Q: The target is a YdhG-like domain-containing protein from Gammaproteobacteria: MGKLKNAEVAAVYQSLPVAKRKKLLQLRDLIFETAADNPELGEVEESLKWGEPSYVTPKGSAVRLAWQSKKPDCYGLYFHCQSNLIETFRELYPDELTFDGKRAIVFHEKDVVPVEIVRHCIFLALNYHKLKNLPMLGV

The starting design is a 64-residue minibinder: PLPKTPAQRNALGGIRSAYEQARARGGQLSPRRQQIYQNYYERMFPSRRRRAREEGYPEEDVYQ

A model of the two together, with the target as the first chain:
């Protein structure tokens, strides 16, 4: 289910430094696990958006995974800047996550990723359009 | 008892992790964050009194 069947996406992962490729593939695994554990979200569509791996479900907002060479020690999950996803995550997890503006959850390479917190954030994104009109995305 | 929904399950996992991390740091969640999580619990699990009655507990035991 999480196999890399999109050749262009696979090529992007292969172009990354090995350490960051591993980190981003672990986040990719969380995305597919979240969808598998919550079948009502539907199938994950994997594609490129602006050259970056992007993951979306029928009722969700896309999650993009990225490493930026300008900040080589960091990587993260990116969300649509016009959504209230990051705003909601900042209210829920201000001390457990680091954010970049209204668009990203960012990890330093030495961070221990808080898997259950990130899984919840991914769930909210993949269910976004069912939740977007609720206060705090129904949280 | 109410069935656990995917939203409830994923939210509870994240919230429990936040409490565990605060404890590991030698602290606790701020009162504001505790109130946010309490409000979320009330929305996810309506009325502890109603649930307690469905499970057979006396209503006065759910004050809290």
């Amino acid at each position: 289910m999480g196999k890399l069947k999109n050749a262009e996406v696979a090529a992007v992962y292969q172009s990354l430094p090995v350490a960051k490729r591993k980190k981003l593939l672990q986040l990719r695994d969380l995305i597919f696990e979240t969808a598998a554990d919550n079948p009502e979200l539907g199938e994950v569509e994997e594609s490129l958006k602006w050259g970056e791996p992007s993951y979306v479900t029928p009722k969700g907002s896309a999650v993009r995974l990225a490493w930026q060479s300008k900040k080589p020690d960091c990587y993260g999950l990116y969300f649509h800047c016009q959504s209230n996803l990051i705003e909601t995550f900042r209210e829920l997890y201000p001390d457990e996550l680091t954010f970049d503006g209204k668009r990203a959850i960012v990890f330093h390479e030495k961070d221990v990723v808080p898997v259950e917190i990130v899984r919840h954030c991914i769930f909210l994104a993949l269910n976004y359009h069912k939740l977007k009109n609720l206060p705090m995305l129904g949280v | 008892p109410l069935p656990k929904t995917p939203a409830q399950r994923n939210a509870l996992g994240g919230i429990r992790s936040a409490y565990e991390q605060a404890r590991a740091r030698g602290g606790q969640l701020s009162p504001r964050r505790q109130q946010i999580y309490q409000n979320y619990y009330e929305r996810m699990f309506p009325s502890r009194r109603r649930r307690a009655r469905e499970e057979g507990y006396p209503e006065e035991d759910v004050y809290q």

How does it sit?

A: Its first helix lies along the target's Asn38, Phe123, His120 and Ile117. Binder Arg25, Arg32 and Arg33 form salt bridges with an acidic target patch, Glu91, Glu96 and Asp95, and the second helix reaches target Val139. All structures and outcomes here are computed, so experiments might show otherwise.

Q: Binder Gly14 grazes target Ile117, Arg33 pairs with the acidic patch, and Tyr40 rests on target Val139. Should we expect Gly14Leu + Arg33Glu + Tyr40Phe to improve binding?

A: No, expect a steep decline, with no reliable pose. Crowding at 14 or charge repulsion at 33 could be responsible.

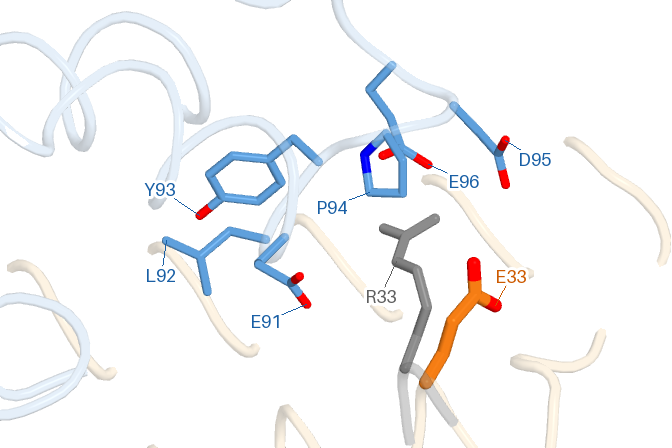
Arg33Glu overlaid on the earlier pose, old side chain gray and new orange, with target residues including Asp95 and Glu96 in blue. The close-ups each come from a single predicted structure, whose polar contacts are dashed; a bond that most other predictions lack is treated as absent in the text.

Q: Does Gly14Tyr alone, beside target Tyr93, Glu116 and Ile117, improve binding?

A: No, predicted binding is far worse. No convincing pose emerges, probably because the ring has no room.

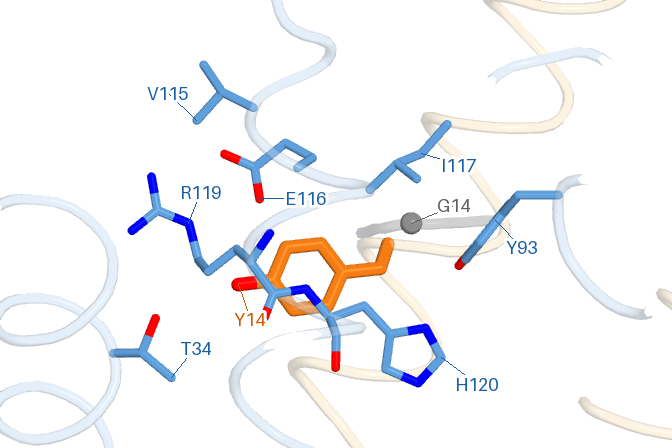
Gly14Tyr overlaid on the earlier pose, near target Ile117 and His120.

Q: Which way does affinity move with Ile15Ser + Gln21Leu + Arg32Asn? The originals respectively brush target Tyr93, touch Glu96 and pair with Glu91.

A: Sharply downward in the prediction, leaving the placement uncertain. Losing the salt bridge may contribute.

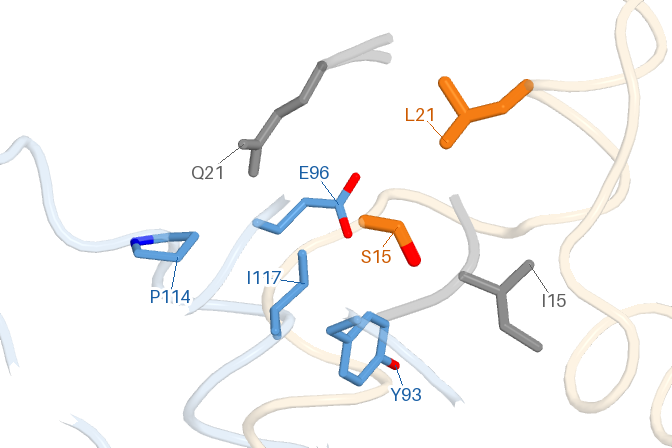
Gln21Leu + Ile15Ser overlaid on the earlier pose, near target Tyr93 and Glu96.

Q: Does Gly14Ala lose affinity, where glycine only skims the target?

A: No, it gains greatly in predicted affinity and becomes the parent sequence. Ala14 packs against target Ile117 and His120, though binder Pro6 loses its contacts. A methyl probably fills a gap too tight for larger groups, and alanine also favors a helix.

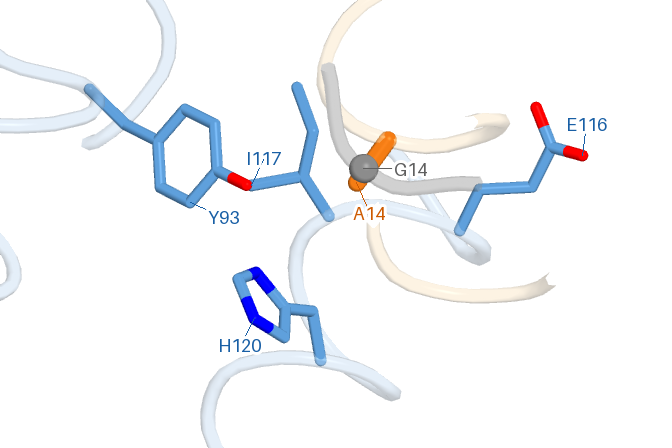
Gly14Ala beside target Ile117 and His120.

Q: Binder Asn10 now hydrogen-bonds to the backbone of target Glu116 and His120, while Gln21 and Arg32 meet the acidic patch. Should Asn10Glu + Gln21Ile + Arg32Lys improve the binder?

A: No, expect a large decline and no dependable pose. Glutamate near target Glu116 may be repelled, but no edit is isolated.

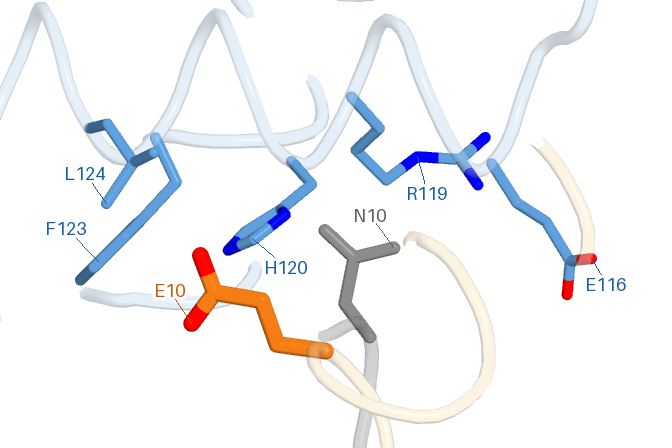
Asn10Glu overlaid on the earlier pose, near target Glu116 and Arg119.

Q: Does Gln21Asp + Arg33Asn + Ile36Tyr improve binding? The first two positions contact the acidic patch, and the third target Met136.

A: No, modelled binding is much worse, and the pose is unresolved. Removing a positive charge while adding a negative one likely suits that patch poorly.

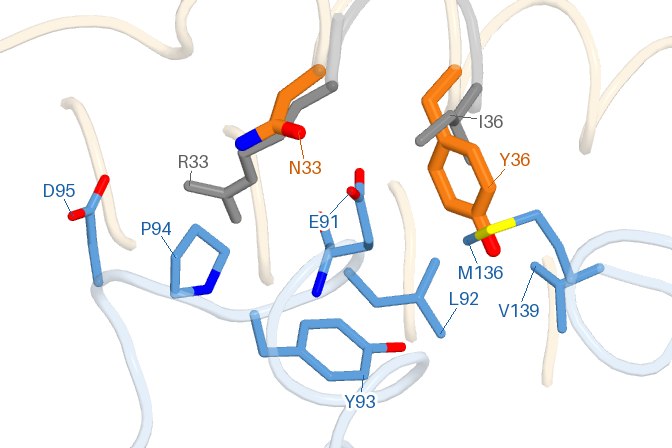
Arg33Asn + Ile36Tyr overlaid on the earlier pose, near target Asp95 and Met136.

Q: Binder Lys4, in a loop, makes no lasting target contact. Where does affinity go with Lys4Tyr?

A: Far downward, by prediction. Tyrosine makes no lasting contact either, and binder Pro6 picks up target Asp37. The contacts don't explain the drop.

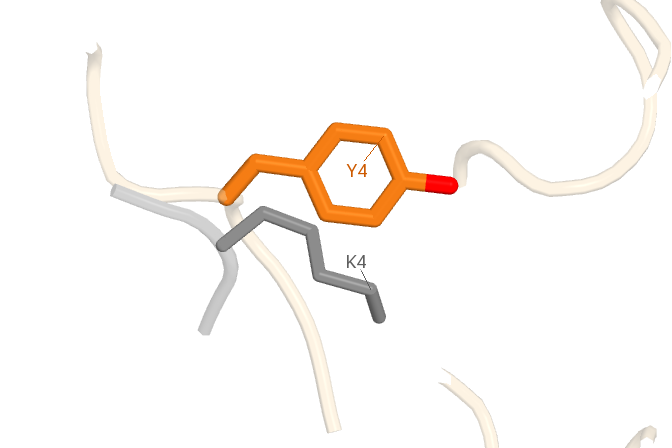
Lys4Tyr, with no target residue close enough to draw.

Q: Does Asn10Ile + Gln21Tyr + Arg43Tyr lose affinity? Binder Asn10 and Arg43 hydrogen-bond to the target's backbone, and Gln21 touches target Glu96.

A: Yes, a loss is predicted. Ile10 meets target Arg119, His120 and Phe123, and Tyr21 meets target Asp95 and Glu96, but Tyr43 hardly reaches target Gly138. Those backbone bonds and binder Arg25's salt bridge disappear, perhaps outweighing the new packing.

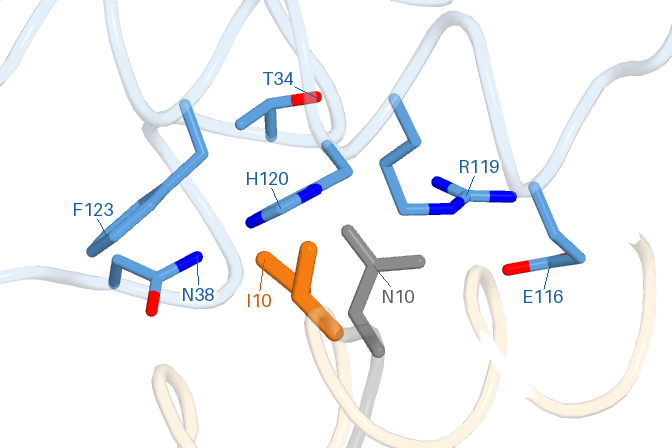
Asn10Ile beside target Arg119, His120 and Phe123.

Q: Binder Pro46, in the second helix, has no stable target contact. Should we expect improvement from Pro46Ala?

A: No, expect a large decline. Alanine also lacks stable contact, so the interface offers no explanation.

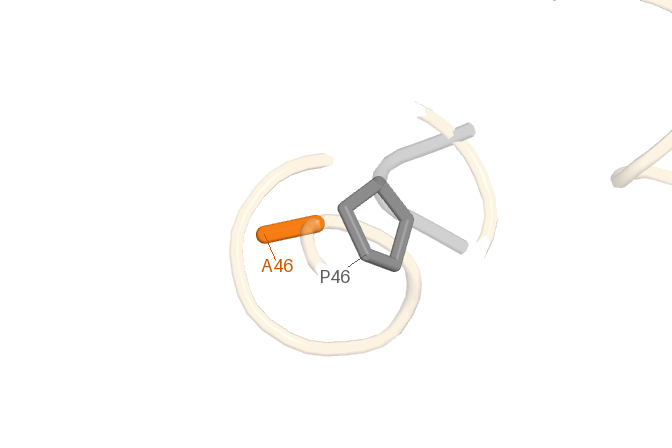
Pro46Ala, with the old binder overlaid on the new pose and no target residue nearby.

Q: Does Asn10Leu + Ala14Phe + Arg33Phe improve binding? The first two positions touch target His120, and the third the acidic patch.

A: No, computed binding is far worse, without a credible pose. Bulk at 14 and lost salt bridges are both plausible causes.

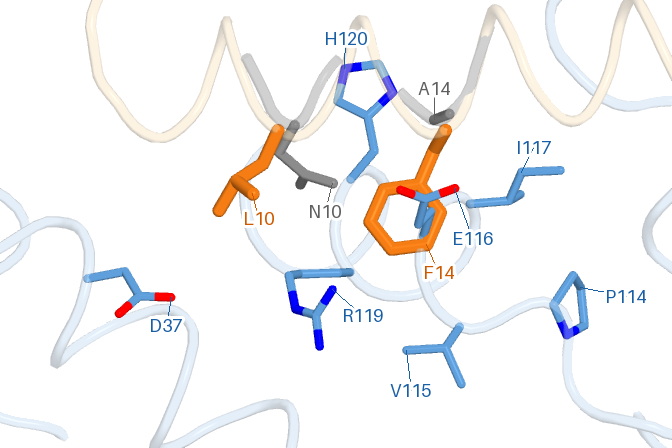
Ala14Phe + Asn10Leu overlaid on the earlier pose, near target Ile117 and His120.

Q: Binder Ile15 just brushes target Tyr93. Which direction does affinity take with Ile15Lys?

A: Steeply downward in the prediction, with no settled pose. So faint a contact explains little; isoleucine might instead support the binder's own fold.

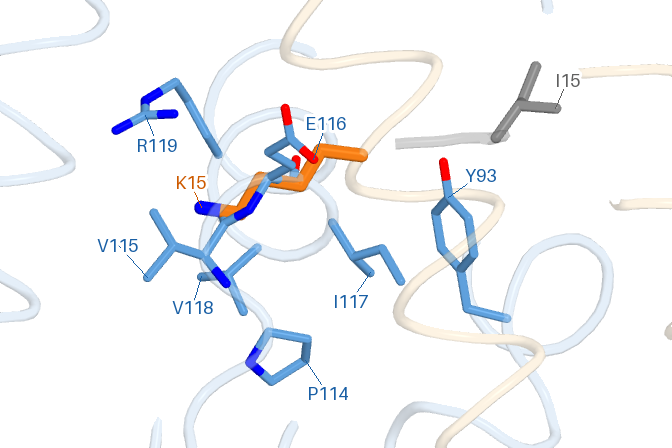
Ile15Lys overlaid on the earlier pose, near target Tyr93 and Ile117.

Q: Does Ala14Phe alone lose affinity, replacing the methyl against target Ile117 and His120?

A: Yes, a large loss is predicted, and no trustworthy pose remains. As with tyrosine, the ring probably cannot fit.

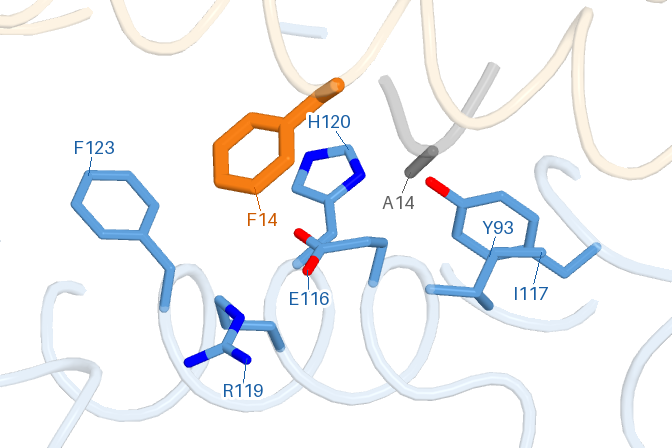
Ala14Phe with target Tyr93, Ile117 and His120.

Q: Should Asn10Leu alone help, replacing the hydrogen bonds to target Glu116 and His120?

A: No, expect no meaningful change, so the parent sequence stays. Leu10 lies against target Arg119 and Phe123, and that packing may offset the lost bonds.

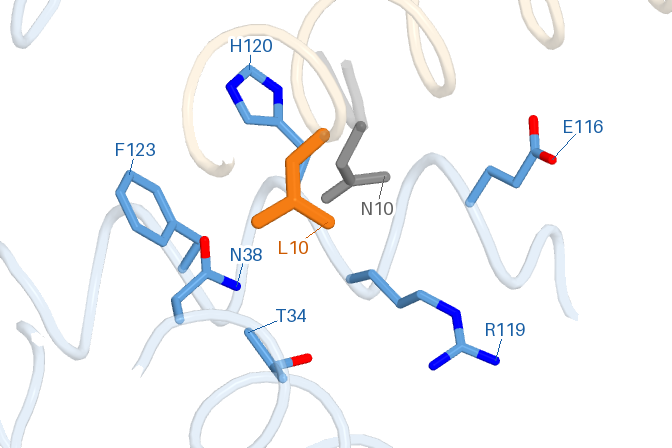
Asn10Leu beside target Arg119 and Phe123.

Q: Does Gln8Glu + Ser17Tyr + Pro46Ala improve binding? Of the originals, only Ser17 has a steady contact, with target Ile117.

A: Yes, predicted binding improves, and this becomes the parent sequence. Tyr17 spreads over target Pro114, Glu116 and Ile117, and binder Pro6 regains its contacts, while Glu8 and Ala46 hold none. The ring's broader packing is a plausible reason, but it is never tried alone, and Pro46Ala by itself fares badly.

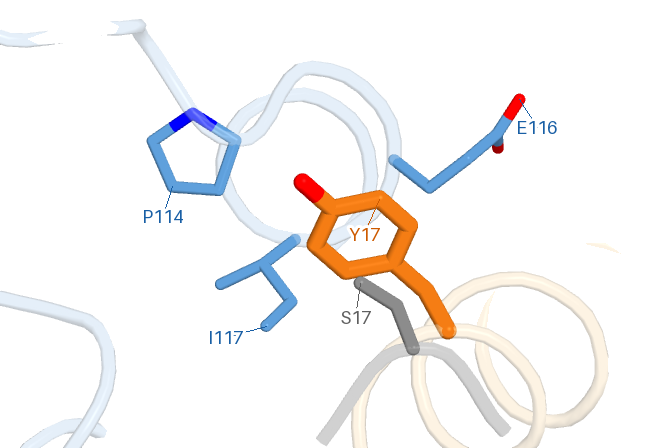
Ser17Tyr beside target Pro114, Glu116 and Ile117.

Q: Which way does affinity move with Ile36Glu + Tyr37Phe + Tyr40Gln? The originals respectively meet the target's Met136, Leu92 backbone and Val139.

A: Far downward, as modelled, with no clear placement. Polar replacements probably weaken the hydrophobic packing, and phenylalanine lacks tyrosine's hydrogen-bonding hydroxyl.

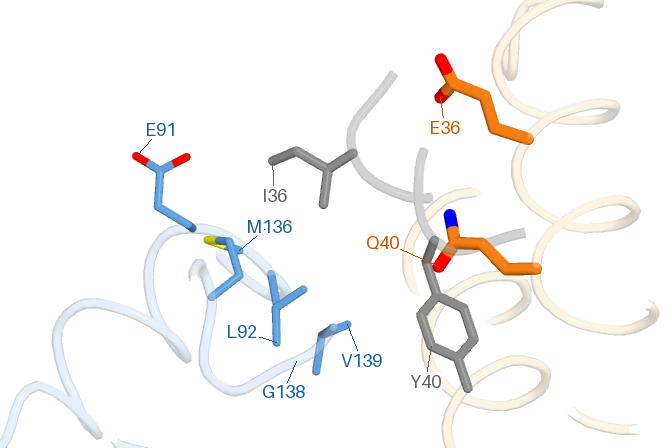
Tyr40Gln + Ile36Glu overlaid on the earlier pose, near target Met136 and Val139.

Q: Does Pro6Lys + Tyr17Val + Tyr40Ile lose affinity? The proline sits against target Asn38, Glu40 and Phe123, and the tyrosines lie over target Ile117 and Val139.

A: Yes, predicted affinity falls heavily. Lys6 touches target Asp37 instead, Val17 misses target Pro114, and Ile40 keeps target Val139. Binder Arg9 and Asn10 lose their hydrogen bonds around target Asn38, suggesting that this end of the helix loosens.

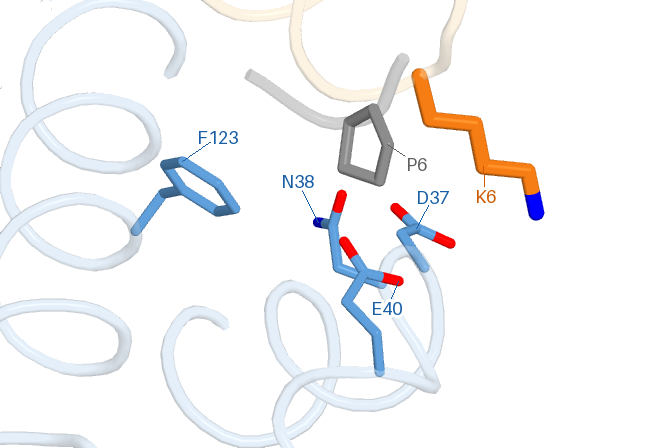
Pro6Lys with target Asp37, Asn38, Glu40 and Phe123.

Q: Should we expect Arg9Gln + Ala14Ile + Arg25Leu to improve the binder? The originals respectively bond to target Asp37 and Asn38, nestle against Ile117, and pair with Glu96.

A: No, expect a severe decline and no reliable pose. Crowding at 14 may compound the lost polar contacts.

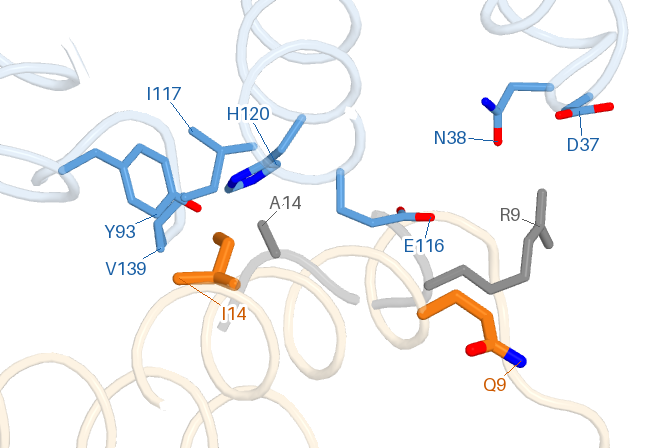
Ala14Ile + Arg9Gln overlaid on the earlier pose, near target Asn38 and Ile117.

Q: Which candidate comes out best?

A: The one carrying Gln8Glu + Gly14Ala + Ser17Tyr + Pro46Ala, predicted to bind far better than the start, with a confidently modelled interface: PLPKTPAERNALGAIRYAYEQARARGGQLSPRRQQIYQNYYERMFASRRRRAREEGYPEEDVYQ

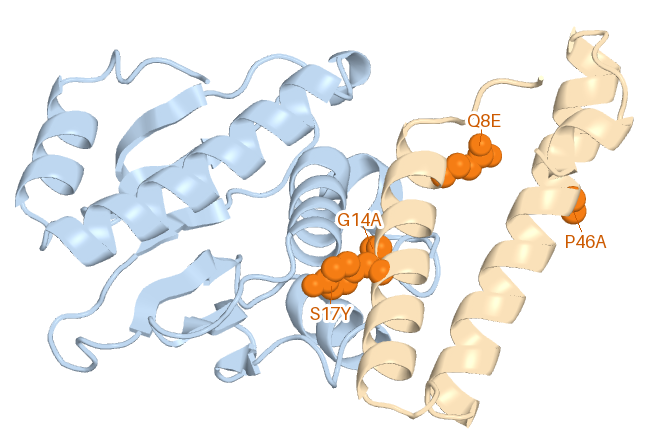
The final complex, target pale blue and binder pale orange, with changed side chains as orange spheres.

Q: What does this target want from a binder?

A: Most clearly, the predictions favor alanine at binder position 14, against target Tyr93, Ile117 and His120; every candidate with something larger there fares far worse. Position 10 accepts asparagine or leucine.

On evidence from combined edits only, they favor tyrosine at 17 over target Pro114 and Ile117, and arginines at 25, 32 and 33 facing the acidic patch. They also favor keeping binder Pro6 and Arg9 by target Asn38, binder Ile36 and Tyr40 for hydrophobic packing, and binder Tyr37 and Arg43 for hydrogen bonds to the target's backbone.

They argue against bulk at 14, negative charge facing the acidic patch, and assuming that residues with little target contact, such as binder Lys4 and Ile15, are free to change.